# Designing an antibody Fv against a DUF1659 protein

The target was a DUF1659 domain-containing protein from Caballeronia hypogeia.

Target sequence: MNATITSHQTAANGDPELHVFTFQVDGDGVPRSQQVTVRTARVLARELDNRTALDALMRAIASAQPSDYDALVGTRYEDT

Starting heavy chain (HC) and light chain (LC), each numbered sequentially: VH: EVQLQQSGTVLARPGTSVKMSCKASGYTFTDYEMHWVKQRPGQGLEWIGSIDPSDGETNYKQKFKGKAKLTAVTSASTAYMEVNSLTNEDSAVYYCTRTLHKRTLAYWGQGTLVTVSA VL: DIQMTQTTSSLSASLGDRVTIGCRASQDLDIFVNWYQQKPDGAVRLLIYYDELIFSGVPSRFSGSGSGTHFSLTISNLEQEDIGTYFCHQRVNDISTFGSGTKLEIK

All structures and binding outcomes here were computed predictions, and none was measured experimentally.

Mutant 1. HC H101Y in CDR-H3 and LC F32Y in CDR-L1 came out behind the start in the prediction. HC position 101 moved from target L48 to D49, and LC Y32 added a hydrogen bond to target E47. However, LC Y50 lost target L48 and LC I54 lost target R32, which may have outweighed the gains.

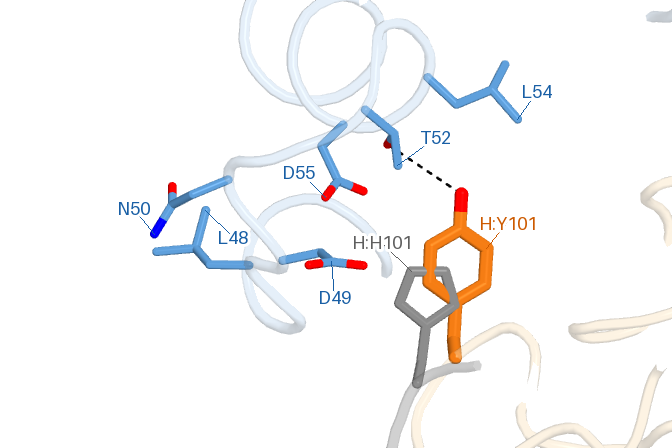
HC H101Y near target L48, D49 and D55, with the old side chain gray, the new one orange and target residues blue. These views use one predicted model apiece and draw its polar contacts as dashes; the description keeps to bonds found in a majority of the models.

Mutant 2. HC H101G, LC D30Y and LC D94G had a positive predicted effect and were carried forward. HC G101 only grazed the target, but CDR-H1 engaged, perhaps because glycine left room: HC D31 formed a salt bridge with target R51, and HC Y32 hydrogen-bonded to target D49. LC position 30 traded a salt bridge with target R39 for packing against V43, while LC position 94 made no lasting contact.

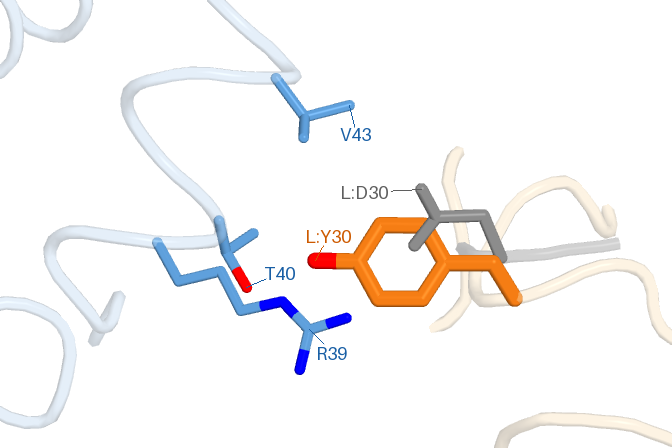
LC D30Y near target R39, T40 and V43.

Mutant 3. HC R103G and LC I54L were predicted to be very harmful relative to mutant 2, the best design so far. HC R103 had formed a salt bridge with target E47, which glycine cannot do, and LC I54 in CDR-L2 had contacted target R32 and Q34. No reliable complex emerged, and neither change could be singled out.

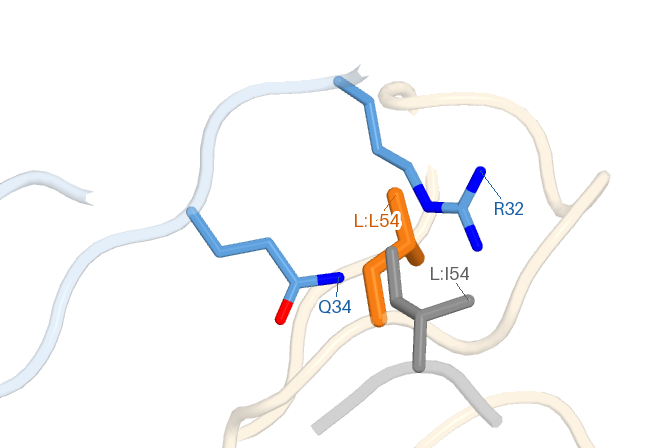
LC I54L near target R32 and Q34.

Mutant 4. LC F32I and LC Y50F were computed to be strongly unfavorable, leaving the binder's placement uncertain. Both original rings had rested on the target helix carrying V43, L44 and E47. Losing the LC F32 ring, or the LC Y50 hydrogen bond to target E47, could have been responsible.

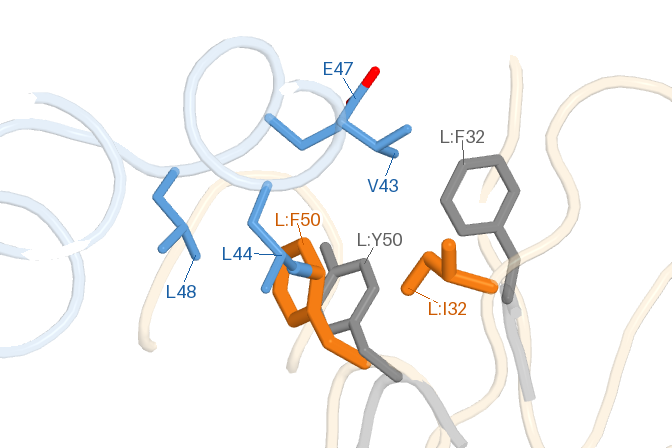
LC Y50F and LC F32I near target V43, L44, E47 and L48.

Mutant 5. For HC Y32H, HC G101Y and LC L29I, the predicted effect was negative. HC Y101 reached target L44 and L48, but the binder shifted. CDR-H1 lost target D49 and R51, and HC K102 lost its hydrogen bonds to the target backbone. LC position 29 made no lasting contact either way.

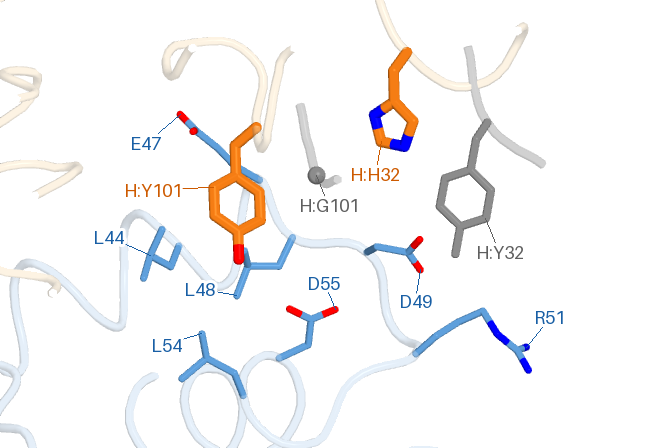
HC G101Y and HC Y32H near target L44, L48, D49 and R51.

Mutant 6. HC Y32L and the framework change LC Y49N came out far behind in the prediction. The tyrosines had contacted target D49 and L48, respectively, and neither shorter replacement held a contact. The binder moved, and a new salt bridge from HC K102 to target E47 apparently did not compensate.

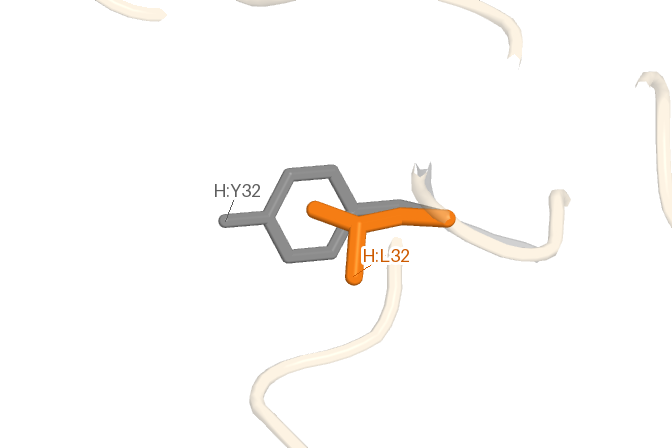
HC Y32L, with the old binder laid onto the new pose.

Mutant 7. HC R103Y with LC I31Y was predicted to be very harmful and gave no dependable structure. HC position 103 lost the positive charge that had paired with target E47. A bulky ring also replaced LC I31, which had touched target L44, so crowding may have contributed.

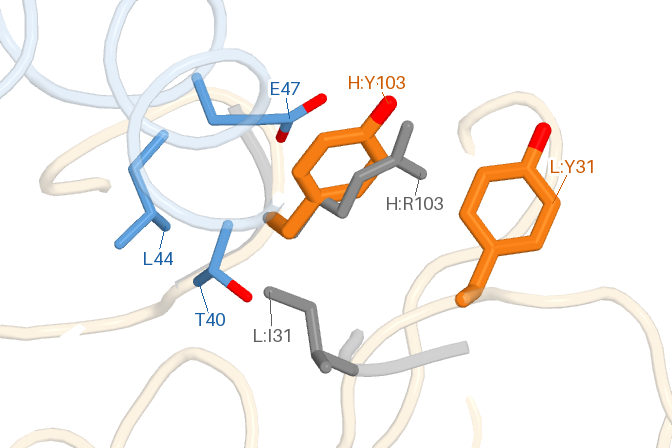
HC R103Y and LC I31Y laid onto the earlier pose, near target T40, L44 and E47.

Mutant 8. HC Y32H, HC G101Y and LC F32Y had a large negative predicted effect. As in mutant 5, HC Y101 lay against target L44 and L48 while the binder shifted, losing target D49 and the hydrogen bonds from HC K102. LC Y32 kept target V43 but lost E47. The added hydrophobic packing seemed a poor exchange for these contacts.

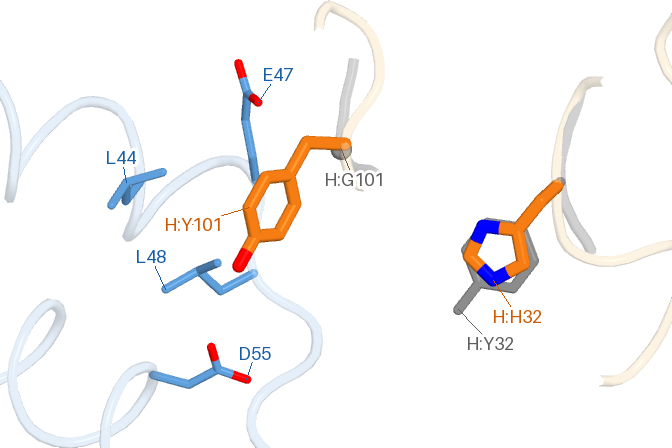
HC G101Y and HC Y32H near target L44, E47 and L48, with the old binder laid onto the new pose.

Mutant 9. LC E52D, LC I54F and LC F55Y, all in CDR-L2, were computed to be strongly unfavorable. LC D52 kept its backbone hydrogen bond to target Q34, and LC F54 lay against target R32 and Q34. However, LC positions 54 and 55 lost their backbone bonds to target R32, and LC S56 lost its bond to target D28. The altered loop probably fitted this target strand less well.

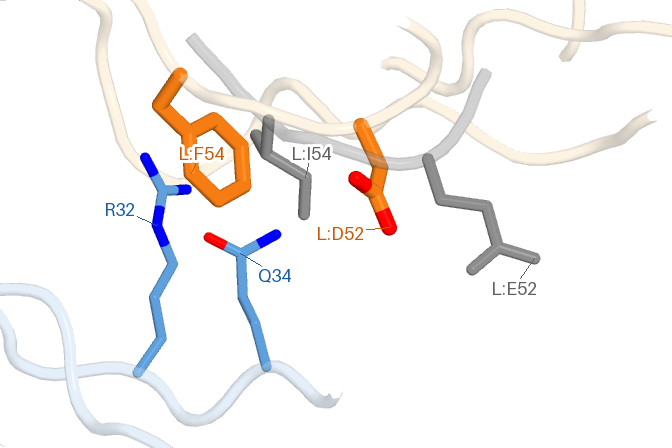
LC I54F and LC E52D near target R32 and Q34.

Mutant 10. HC K102L and LC L53H came out far behind in the prediction, without a trustworthy placement. Leucine could not replace the lysine's hydrogen bond to the backbone of target R46. The more polar histidine may also have suited target L44 and L48 less well than LC L53 had.

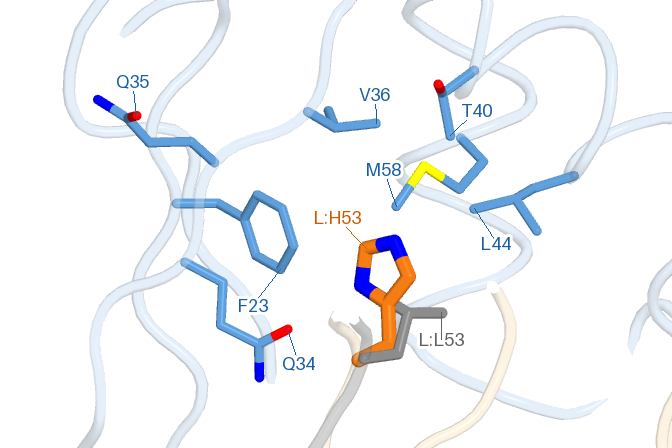
LC L53H near target F23, V36, L44 and M58.

Mutant 11. The predicted effect of HC G101Y with HC K102R was strongly negative. The tyrosine contacted target L44 and D55, and the arginine replaced bonds to the target backbone with a salt bridge to E47. The binder shifted and HC Y32, though unchanged, lost target D49, suggesting that bulk at HC position 101 held CDR-H1 away.

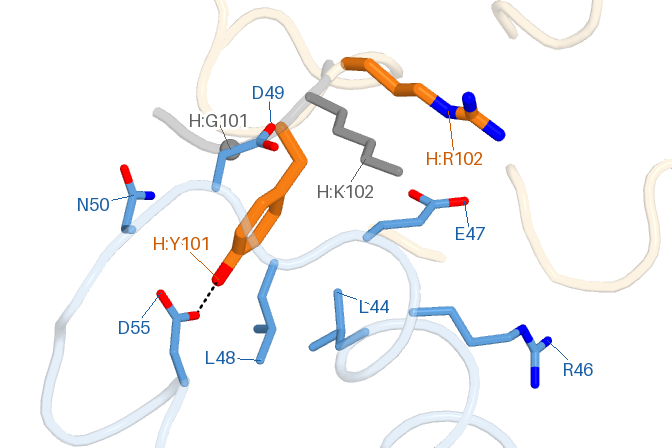
HC G101Y and HC K102R near target L44, R46, E47 and D55.

Mutant 12. HC G101L and LC Y30H were predicted to be very harmful. The leucine gained packing against target L48, but CDR-H1 again lost target D49 and R51. LC H30 only brushed target R39 and V43, whereas tyrosine had rested on V43.

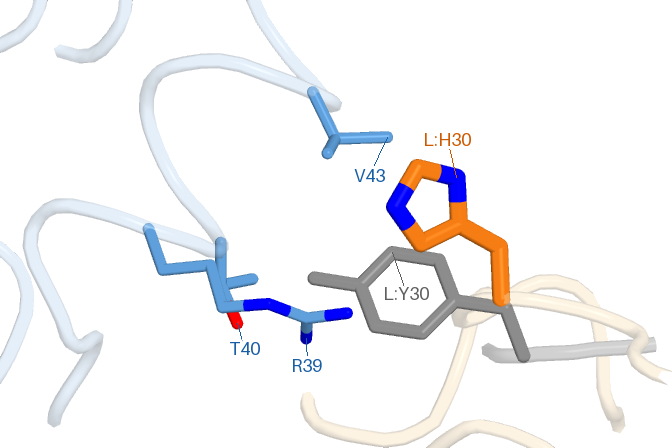
LC Y30H near target R39, T40 and V43.

Mutant 13. LC F32Y with LC L53I was predicted to be harmless but no real improvement, so mutant 2 remained the best design so far. LC Y32 hydrogen-bonded to target E47, and LC I53 kept target L44 while exchanging L48 for V36 and T40. As the binder shifted, CDR-L1 gained target R39 and T40 and CDR-H1 lost D49 and R51, apparently an even trade.

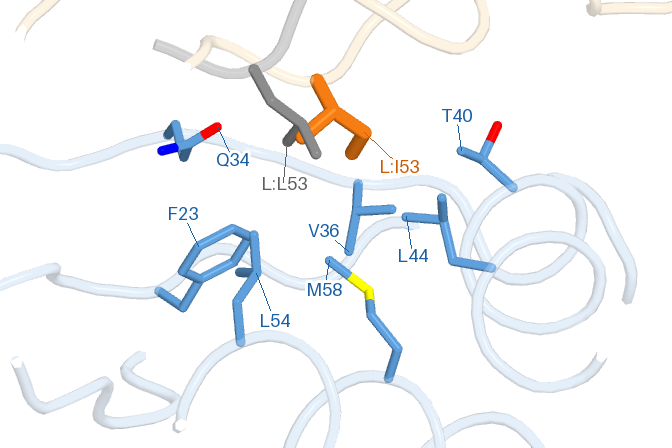
LC L53I near target F23, V36, T40 and L44.

Mutant 14. HC T104A and the reversion LC Y30D came out ahead in the prediction, and both were kept. The aspartate gave up target V43 and restored the salt bridge with R39, while LC I31 took over the V43 contact. Charge pairing was a plausible cause, although HC position 104, which had no lasting target contact, may have acted indirectly.

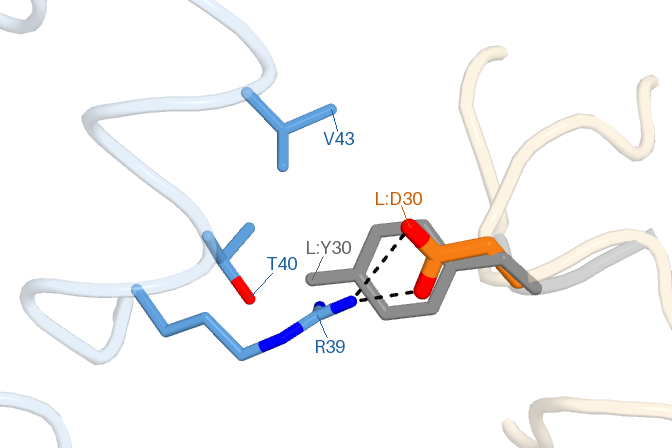
LC Y30D near target R39, T40 and V43.

Mutant 15. HC D52N and LC I31V were computed to be favorable against mutant 14 and were carried forward. LC position 31 exchanged packing against target V43 and L44 for a backbone hydrogen bond to R39. The binder resettled, with LC F32 gaining target R39 and T40 and LC Y50 gaining V43, perhaps outweighing the hydrogen bonds lost by HC K102. HC position 52 in CDR-H2 held no contact, leaving its role unexplained.

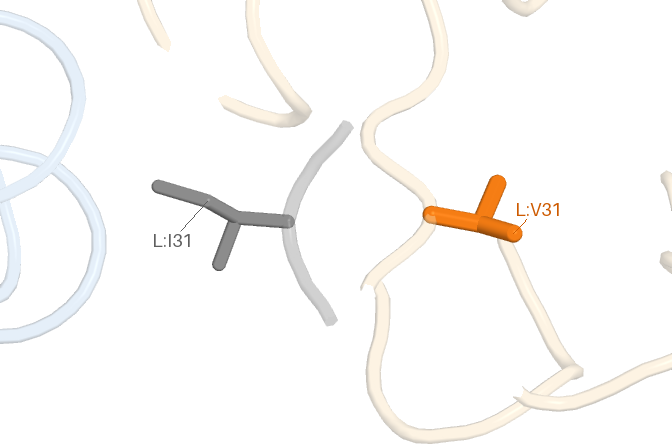
LC I31V, with the old binder laid onto the new pose.

Mutant 16. HC Y32W, HC G101E and HC R103S came out far behind the best design so far in the prediction, and no reliable complex was found. The changes removed the side chains bonded to target D49 and E47 and added a negative charge near both, where repulsion was likely.

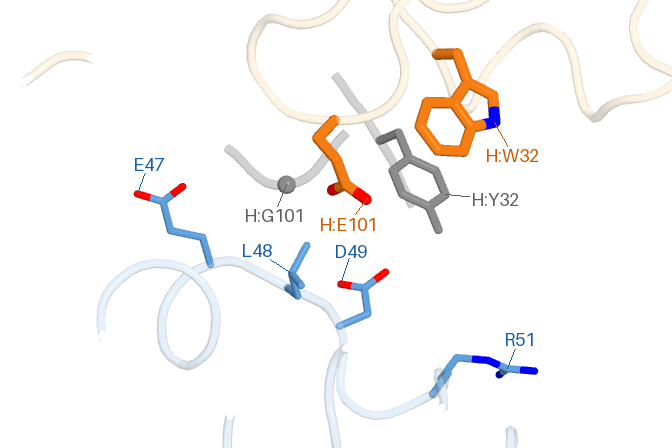
HC G101E and HC Y32W near target E47, L48, D49 and R51.

Mutant 15 was the best overall, far ahead of the start in the prediction. It carried HC D52N, HC H101G, HC T104A, LC I31V and LC D94G.

Final design: VH: EVQLQQSGTVLARPGTSVKMSCKASGYTFTDYEMHWVKQRPGQGLEWIGSINPSDGETNYKQKFKGKAKLTAVTSASTAYMEVNSLTNEDSAVYYCTRTLGKRALAYWGQGTLVTVSA VL: DIQMTQTTSSLSASLGDRVTIGCRASQDLDVFVNWYQQKPDGAVRLLIYYDELIFSGVPSRFSGSGSGTHFSLTISNLEQEDIGTYFCHQRVNGISTFGSGTKLEIK

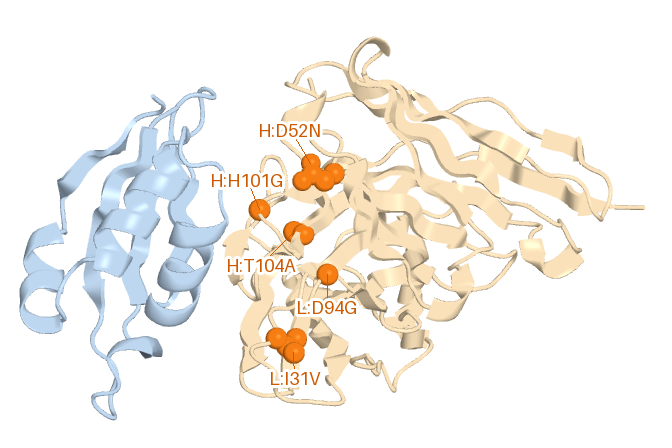
The final complex, with the target pale blue, the binder pale orange and side chains that differ from the start as orange spheres.

The predictions favored a binder that matched the charges in and beside the target helix. Acidic LC D30 and LC D51 paired with target R39, basic HC R103 with target E47, and acidic HC D31 with target R51. HC Y32 and LC Y50 hydrogen-bonded to target D49 and E47, respectively, and the long HC K102 side chain lay against E47.

The favored design also covered target V43, L44 and F23 with aromatic LC F32 and LC Y50 and aliphatic LC L53. LC E52 supplied hydrogen bonds to target T37 and T40, and LC I54 held the target strand at Q34. Small residues fared best at HC position 101 and LC position 31.

The predictions disfavored mutants that enlarged HC G101, removed the charge of HC R103, replaced HC Y32, HC K102 or LC Y50, made LC position 53 polar, or replaced LC I54. Because every mutant combined changes, these preferences for individual positions remained inferences.